Client: My target is an HTH asnC-type domain-containing protein, or possibly one domain of it, and my binder is a 90-residue minibinder.

Target: MILDDLDLQILQKLSEDGRRSLRSLAEDLDKSPTTIKKHLDELETNGYIKGYGASLNYSKLGYTEIALIELTIDKGKMLEIEMKISNNPHVFGVFDVTGEYDAVILARFKTKKELSELIKEINSVEFVLRTNTHIILNVIKDGLDFTRLIEQETK

Starting binder: RREAKLADFFRRLIELAQIAQESSDRKVRKVARELEAILREQARLGGGRGPERFLRRLEELARRARERGADLLVRLTRVIQAEYREIMRQ

Co-folded model of the target and the binder:
């Protein structure tokens, strides 16, 4: 699938407000609802839209303790260990990285006790060779603004 | 022994396929269920029977995963193919 201008406009509108109806999108983009639905179905089927969900304010929900954890992992065990760590519901990011460490883990918790427990769990995993934990003091920006990213490309 | 290696291989990778089924992405969950089914079927055959058919099924799955943007499943499938080939070479 190759994205056209209408596909990008649909993605922009939904990135700003995912509760938009087909009718609302069609009106904004001067197209028929049938045309919008066809493009949406293709975007979803081809994996450009992974799904729909609310963007939650985790801090207001009490998840104020955030850690960034760097790991070194025995070679050949990388994906297995990363996937097992990703199964923990406190973990919201797992990344292969370049540099001194092999992986970066992002996790959030309601309490420092829960954070400490995850760190202990990770340190106890066979084939995790070294860890380095950063406690996040403040979140300045969280997420990406697709509309602004696209506008930069079209200057 | 190759038989023991194959048994451990399938046990570990079935577990990883089950972990992938916890994804919030519906397409990833579907691919992961297919992967588990392929792994379980091969394991019931003793693991070593029909290696070319097994590897071909994994290749087809990786293609579908790639088309759907399920990058984790593409990676997992490639790791499975590589390890299986190594075990079967011994």
């Amino acid at each position: 699938m190759i994205l056209d201008d209408l596909d990008l406009q649909i993605l922009q509108k939904l990135s700003e407000d995912g509760r938009r109806s087909l009718r609302s999108l069609a009106e904004d983009l001067d197209k028929s609802p049938t045309t919008i639905k066809k493009h949406l179905d293709e975007l979803e089927t081809n994996g450009y839209i992974k799904g729909y969900g609310a963007s939650l304010n985790y801090s207001k929900l009490g998840y104020t303790e955030i850690a960034l954890i760097e790991l070194t992992i025995d070679k050949g065990k990388m994906l297995e260990i990363e996937m097992k760590i990703s199964n923990n519901p406190h973990v919201f990011g797992v990344f292969d990285v370049t540099g001194e460490y092999d992986a970066v883990i992002l996790a959030r918790f309601k309490t420092k006790k829960e954070l400490s427990e995850l760190i202990k769990e990770i340190n106890s995993v066979e084939f995790v060779l070294r860890t380095n934990t950063h406690i996040i003091l403040n979140v300045i920006k969280d997420g990406l603004d697709f509309t602004r990213l696209i506008e930069q490309e079209t200057k | 022994r190759r038989e023991a290696k194959l048994a451990d291989f399938f046990r570990r990778l079935i577990e990883l396929a089950q972990i992938a089924q916890e994804s919030s992405d519906r397409k990833v969950r579907k691919v992961a269920r297919e992967l588990e089914a392929i792994l379980r079927e091969q394991a019931r055959l003793g693991g070593g029977r029909g290696p070319e058919r097994f590897l071909r099924r994994l290749e087809e799955l990786a293609r579908r995963a790639r088309e759907r943007g399920a990058d984790l499943l593409v990676r997992l499938t490639r790791v499975i193919q590589a390890e299986y080939r190594e075990i079967m070479r011994q």

Where is the site?

Consultant: It centres on the target helix bearing L79 and M83, covered by binder helices 1 and 4. Nearby, the binder's D25 and K27 reach the target's K50, E44 and T45. All structures and outcomes here are computed, not measured, and may be mistaken.

Client: I'm tempted to drop the binder edit R68K. Would I miss a better binder?

Consultant: No, predicted binding is about the same. Arginine on helix 3 skims the target's T45, N46 and G47, and lysine still skims T45 and G47. The parent sequence, our best so far, stays.

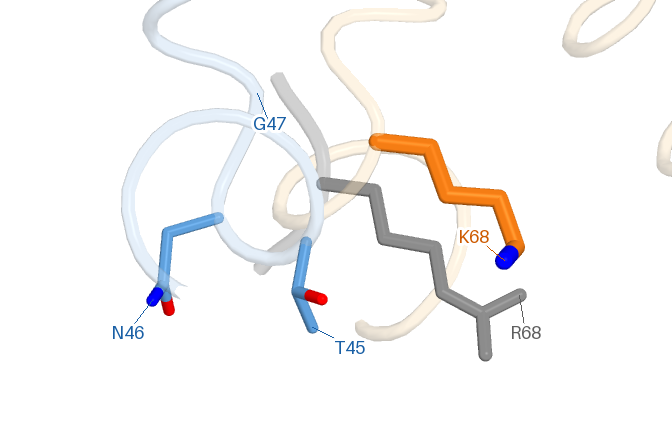
R68K beside target T45, N46 and G47, with the old side chain gray, the new one orange and target residues blue. Each close-up shows one of several predicted models, with close polar atoms joined by dashes; the discussion ignores those that don't recur across predictions.

Client: For the L76Q mutant, which way does binding move?

Consultant: Sharply downward, in the prediction. L76 on helix 4 rests against the target's L79 and M83. The mutant has no reliable pose, but a polar amide probably suits that greasy patch poorly.

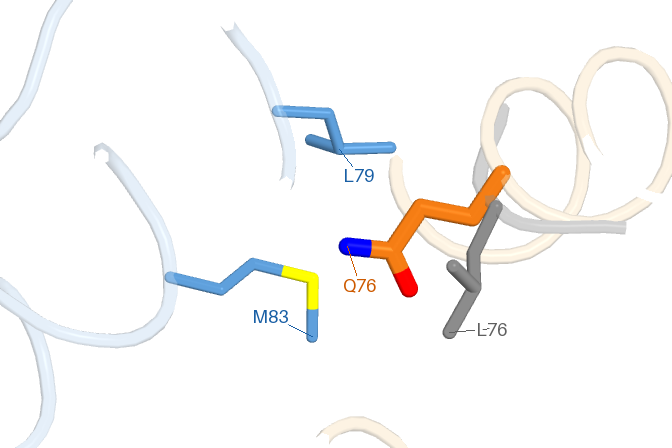
L76Q laid onto the earlier design's pose, with target L79 and M83.

Client: How does I19V affect the bound state?

Consultant: It is predicted to be destabilised. I19 on helix 1 nestles against the target's M83, K84 and N87. Valine is one carbon smaller and may underfill that space, though its placement is uncertain.

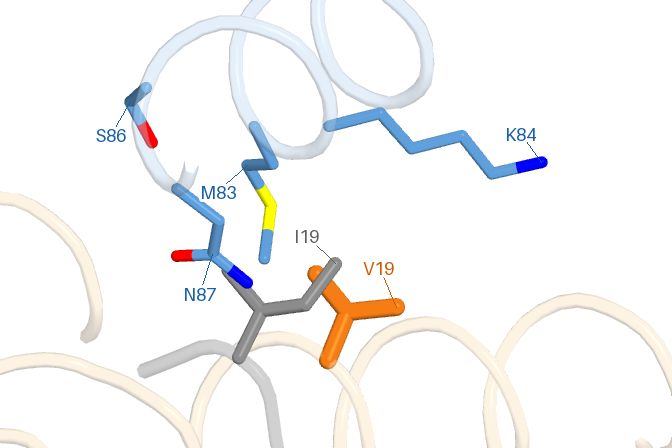
I19V with target M83, K84, S86 and N87.

Client: Is binding lower or higher after E22R?

Consultant: Higher, as modelled. Glutamate on helix 1 only grazes the target's N87, whereas arginine hydrogen-bonds to it. Its longer reach and hydrogen-bond donors plausibly explain the gain. E22R joins the parent sequence.

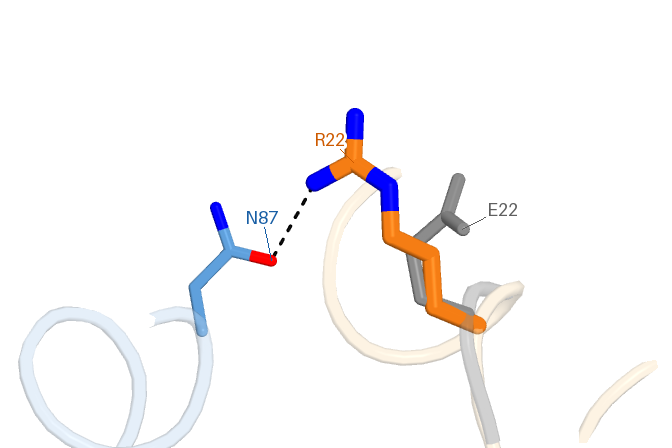
E22R with target N87.

Client: Give me a call on I19N with R75N: keep, cut, or indifferent?

Consultant: Cut; predicted binding worsens greatly. In the parent sequence, I19 meets the target's M83 and N87, while R75 on helix 4 lies against target L79 and forms salt bridges with E82 and D96. The mutant cannot be placed with confidence. Short, neutral asparagines probably sacrifice both nonpolar contact and charge pairing, but I can't apportion the blame.

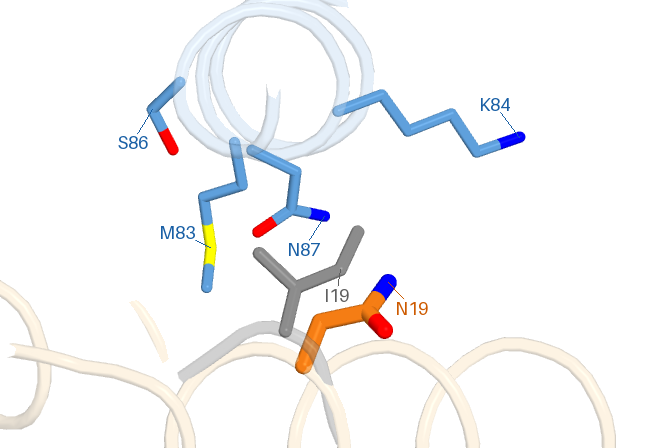
I19N with target M83, K84, S86 and N87.

Client: What is your verdict on R1S with L13M: a help, a hindrance, or neither?

Consultant: A help, by prediction. Neither residue at loop position 1 holds a target contact. On helix 1, methionine just reaches the target's E80, where leucine has no lasting contact. That hardly explains the gain, and neither edit can be credited alone. Both enter the parent sequence.

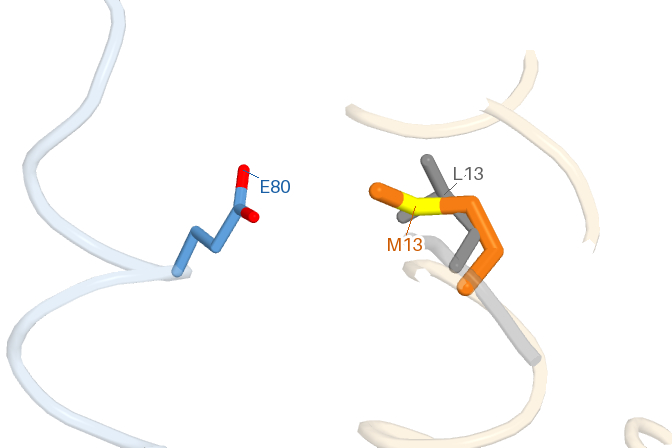
L13M with target E80.

Client: Would dropping M13K mean missing a better binder?

Consultant: No, drop it; computed binding declines. Lysine turns a faint contact with the target's E80 into a salt bridge, so the contacts don't explain the decline. Perhaps drawing the charge out of water costs more than the pairing returns.

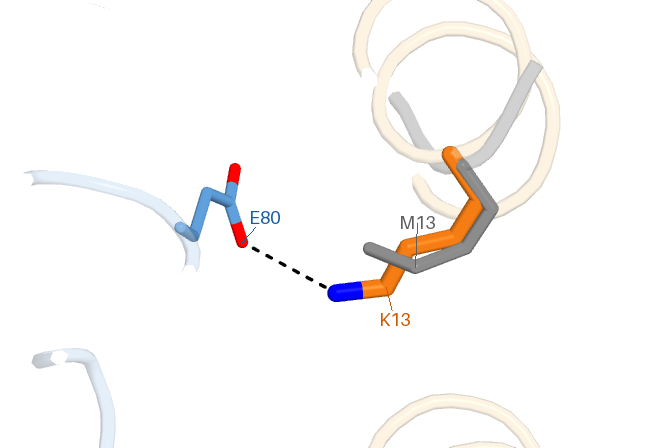
M13K with target E80.

Client: For R26K, what is the direction of any change?

Consultant: No change is predicted. Arginine on helix 2 brushes the target's E44, T45 and K50, and lysine brushes only K50. Such light contacts probably contribute little. R26 stays.

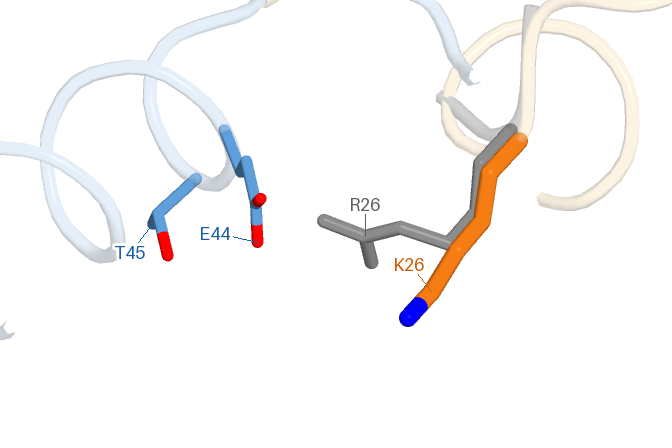
R26K with target E44 and T45.

Client: How would you characterise the impact of E15Q with L76F on the bound state?

Consultant: The modelled complex is destabilised. Position 15 on helix 1 grazes the target's K84 either way. Phenylalanine meets target L79 and M83 as leucine does, and binder L16 gains contact with K84, so no lost contact accounts for it. The ring may fit awkwardly, or removing a negative charge near K84 may hurt; this mutant can't separate them.

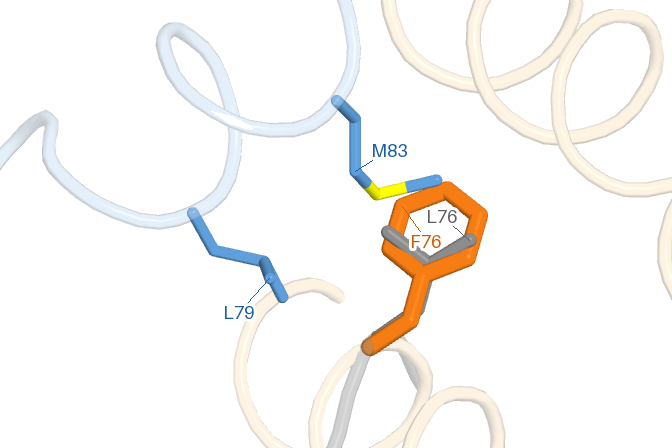
L76F with target L79 and M83.

Client: After K27Q, is binding lower or higher?

Consultant: Higher, the prediction says. Lysine on helix 2 leans on the target's T45 and hydrogen-bonds to its backbone. Glutamine bonds to the backbones of both E44 and T45, suggesting that a neutral amide suits this spot. K27Q joins the parent sequence.

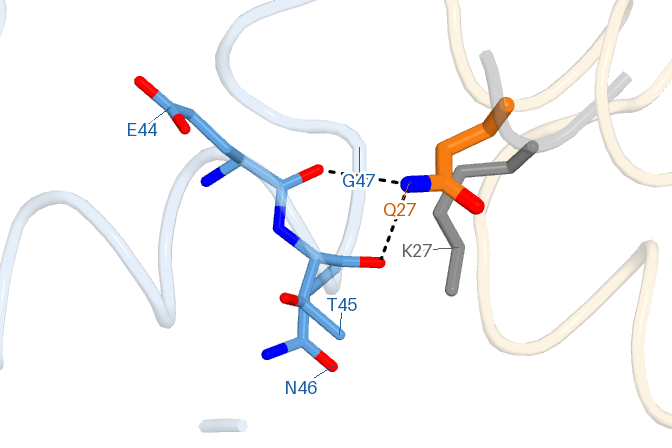
K27Q with target E44, T45, N46 and G47.

Client: Keep, cut, or indifferent on L72A?

Consultant: Cut; binding is expected to worsen. Leucine on helix 4 covers the target's M83, while alanine makes no persistent contact. Binder I19 also loses its hold on M83, so L72 may support the packing around it.

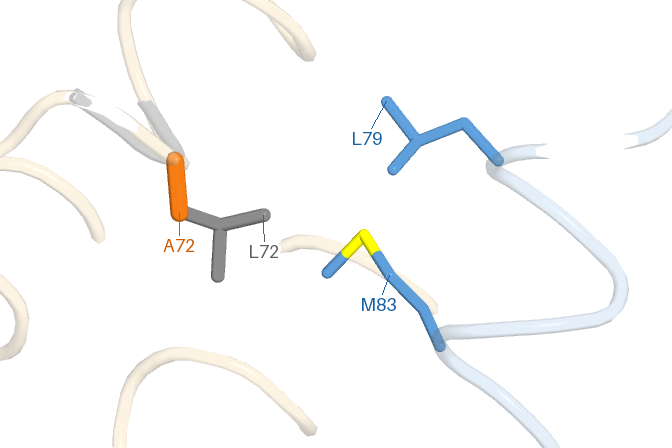
L72A with target L79 and M83.

Client: Is R26D a help, a hindrance, or neither?

Consultant: Neither, really, as computed. The backbone hydrogen bond to the target's K50 backbone survives, and aspartate also settles against K50. A main-chain bond needs no particular side chain, which may be why charge reversal is tolerated. The parent sequence stands.

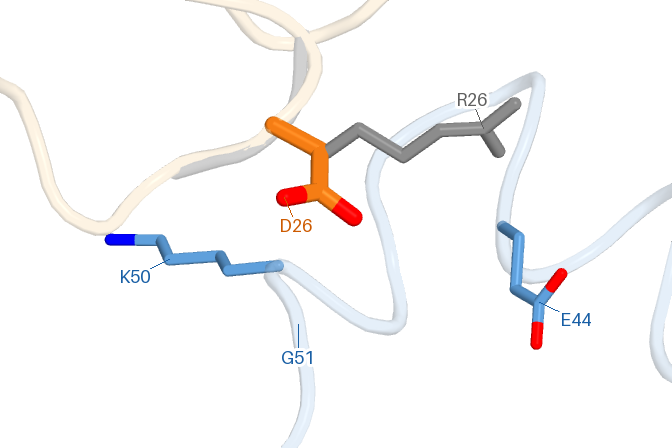
R26D with target E44, K50 and G51.

Client: I'm tempted to drop A20M with Q27H. Would I lose a better binder?

Consultant: No, drop it; predicted binding falls. Methionine on helix 1 presses on the target's M83, which alanine scarcely reaches. Histidine keeps the bonds to the target's E44 and T45 backbones and adds packing against T45. Binder R75 loses its salt bridge to target E82. The added bulk may shift the fit, but neither edit is isolated.

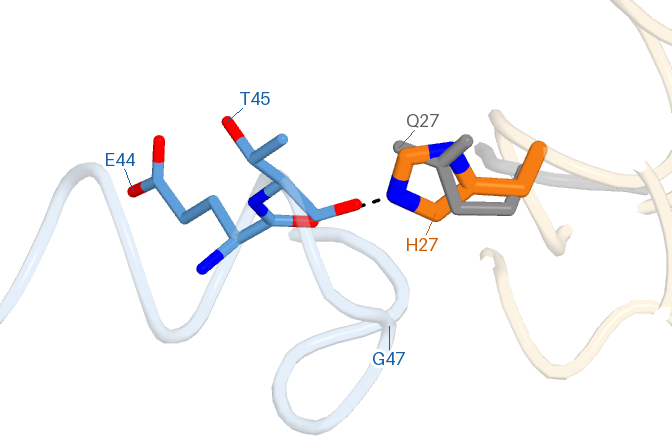
Q27H with target E44, T45 and G47.

Client: In which direction does R26Q move binding?

Consultant: Neither way, in the prediction. Glutamine retains the main-chain bond with the target's K50, lies against that residue and adds a hydrogen bond to the target's I49 backbone. The extra contacts bring no evident benefit, so R26 stays.

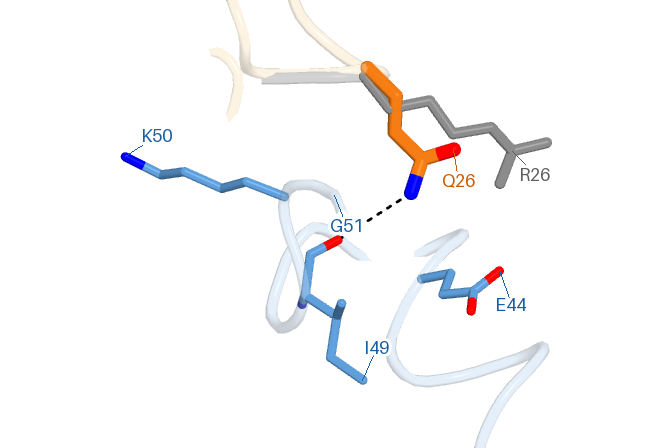
R26Q with target E44, I49, K50 and G51.

Client: What does R68S do to the bound state?

Consultant: It is essentially unaltered, as modelled. Serine skirts the target's T45, N46 and G47 just as arginine does. Binder R75 loses its bridge to target E82 here too, suggesting that this bridge alone matters little. R68 stays.

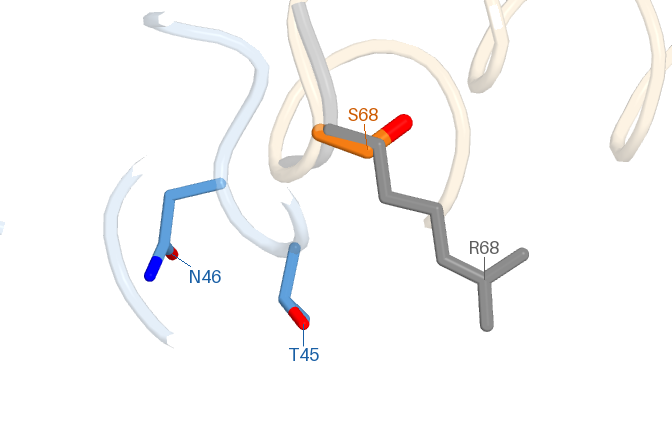
R68S with target T45 and N46.

Client: Which design is best overall?

Consultant: The one carrying R1S, L13M, E22R and K27Q. It is predicted to bind far better than the start, with a confidently modelled interface.

Its sequence: SREAKLADFFRRMIELAQIAQRSSDRQVRKVARELEAILREQARLGGGRGPERFLRRLEELARRARERGADLLVRLTRVIQAEYREIMRQ

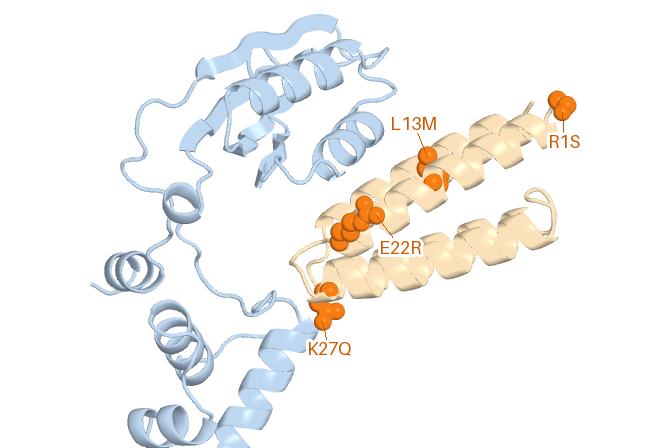
The final complex, with the target pale blue, the binder pale orange and side chains that differ from the start as orange spheres.

Client: So what does this target want from a binder?

Consultant: The predictions favor aliphatic side chains over the target's L79 and M83, supplied by binder L16, I19, L72, L76 and V79. Around them, they favor arginine at 22 to bond with target N87, and glutamine at 27 for the target's E44 and T45 backbones. Binder R12 pairs with target E80, and binder R75 with target D96 and E82, though no mutant isolates either arginine.

Binder positions 26 and 68 tolerate the substitutions tried. The predictions argue against shrinking I19 or L72, putting a polar amide at 76, or placing lysine at 13. Bulkier residues at 20, 27 and 76 also warrant caution, although that evidence comes only from paired edits.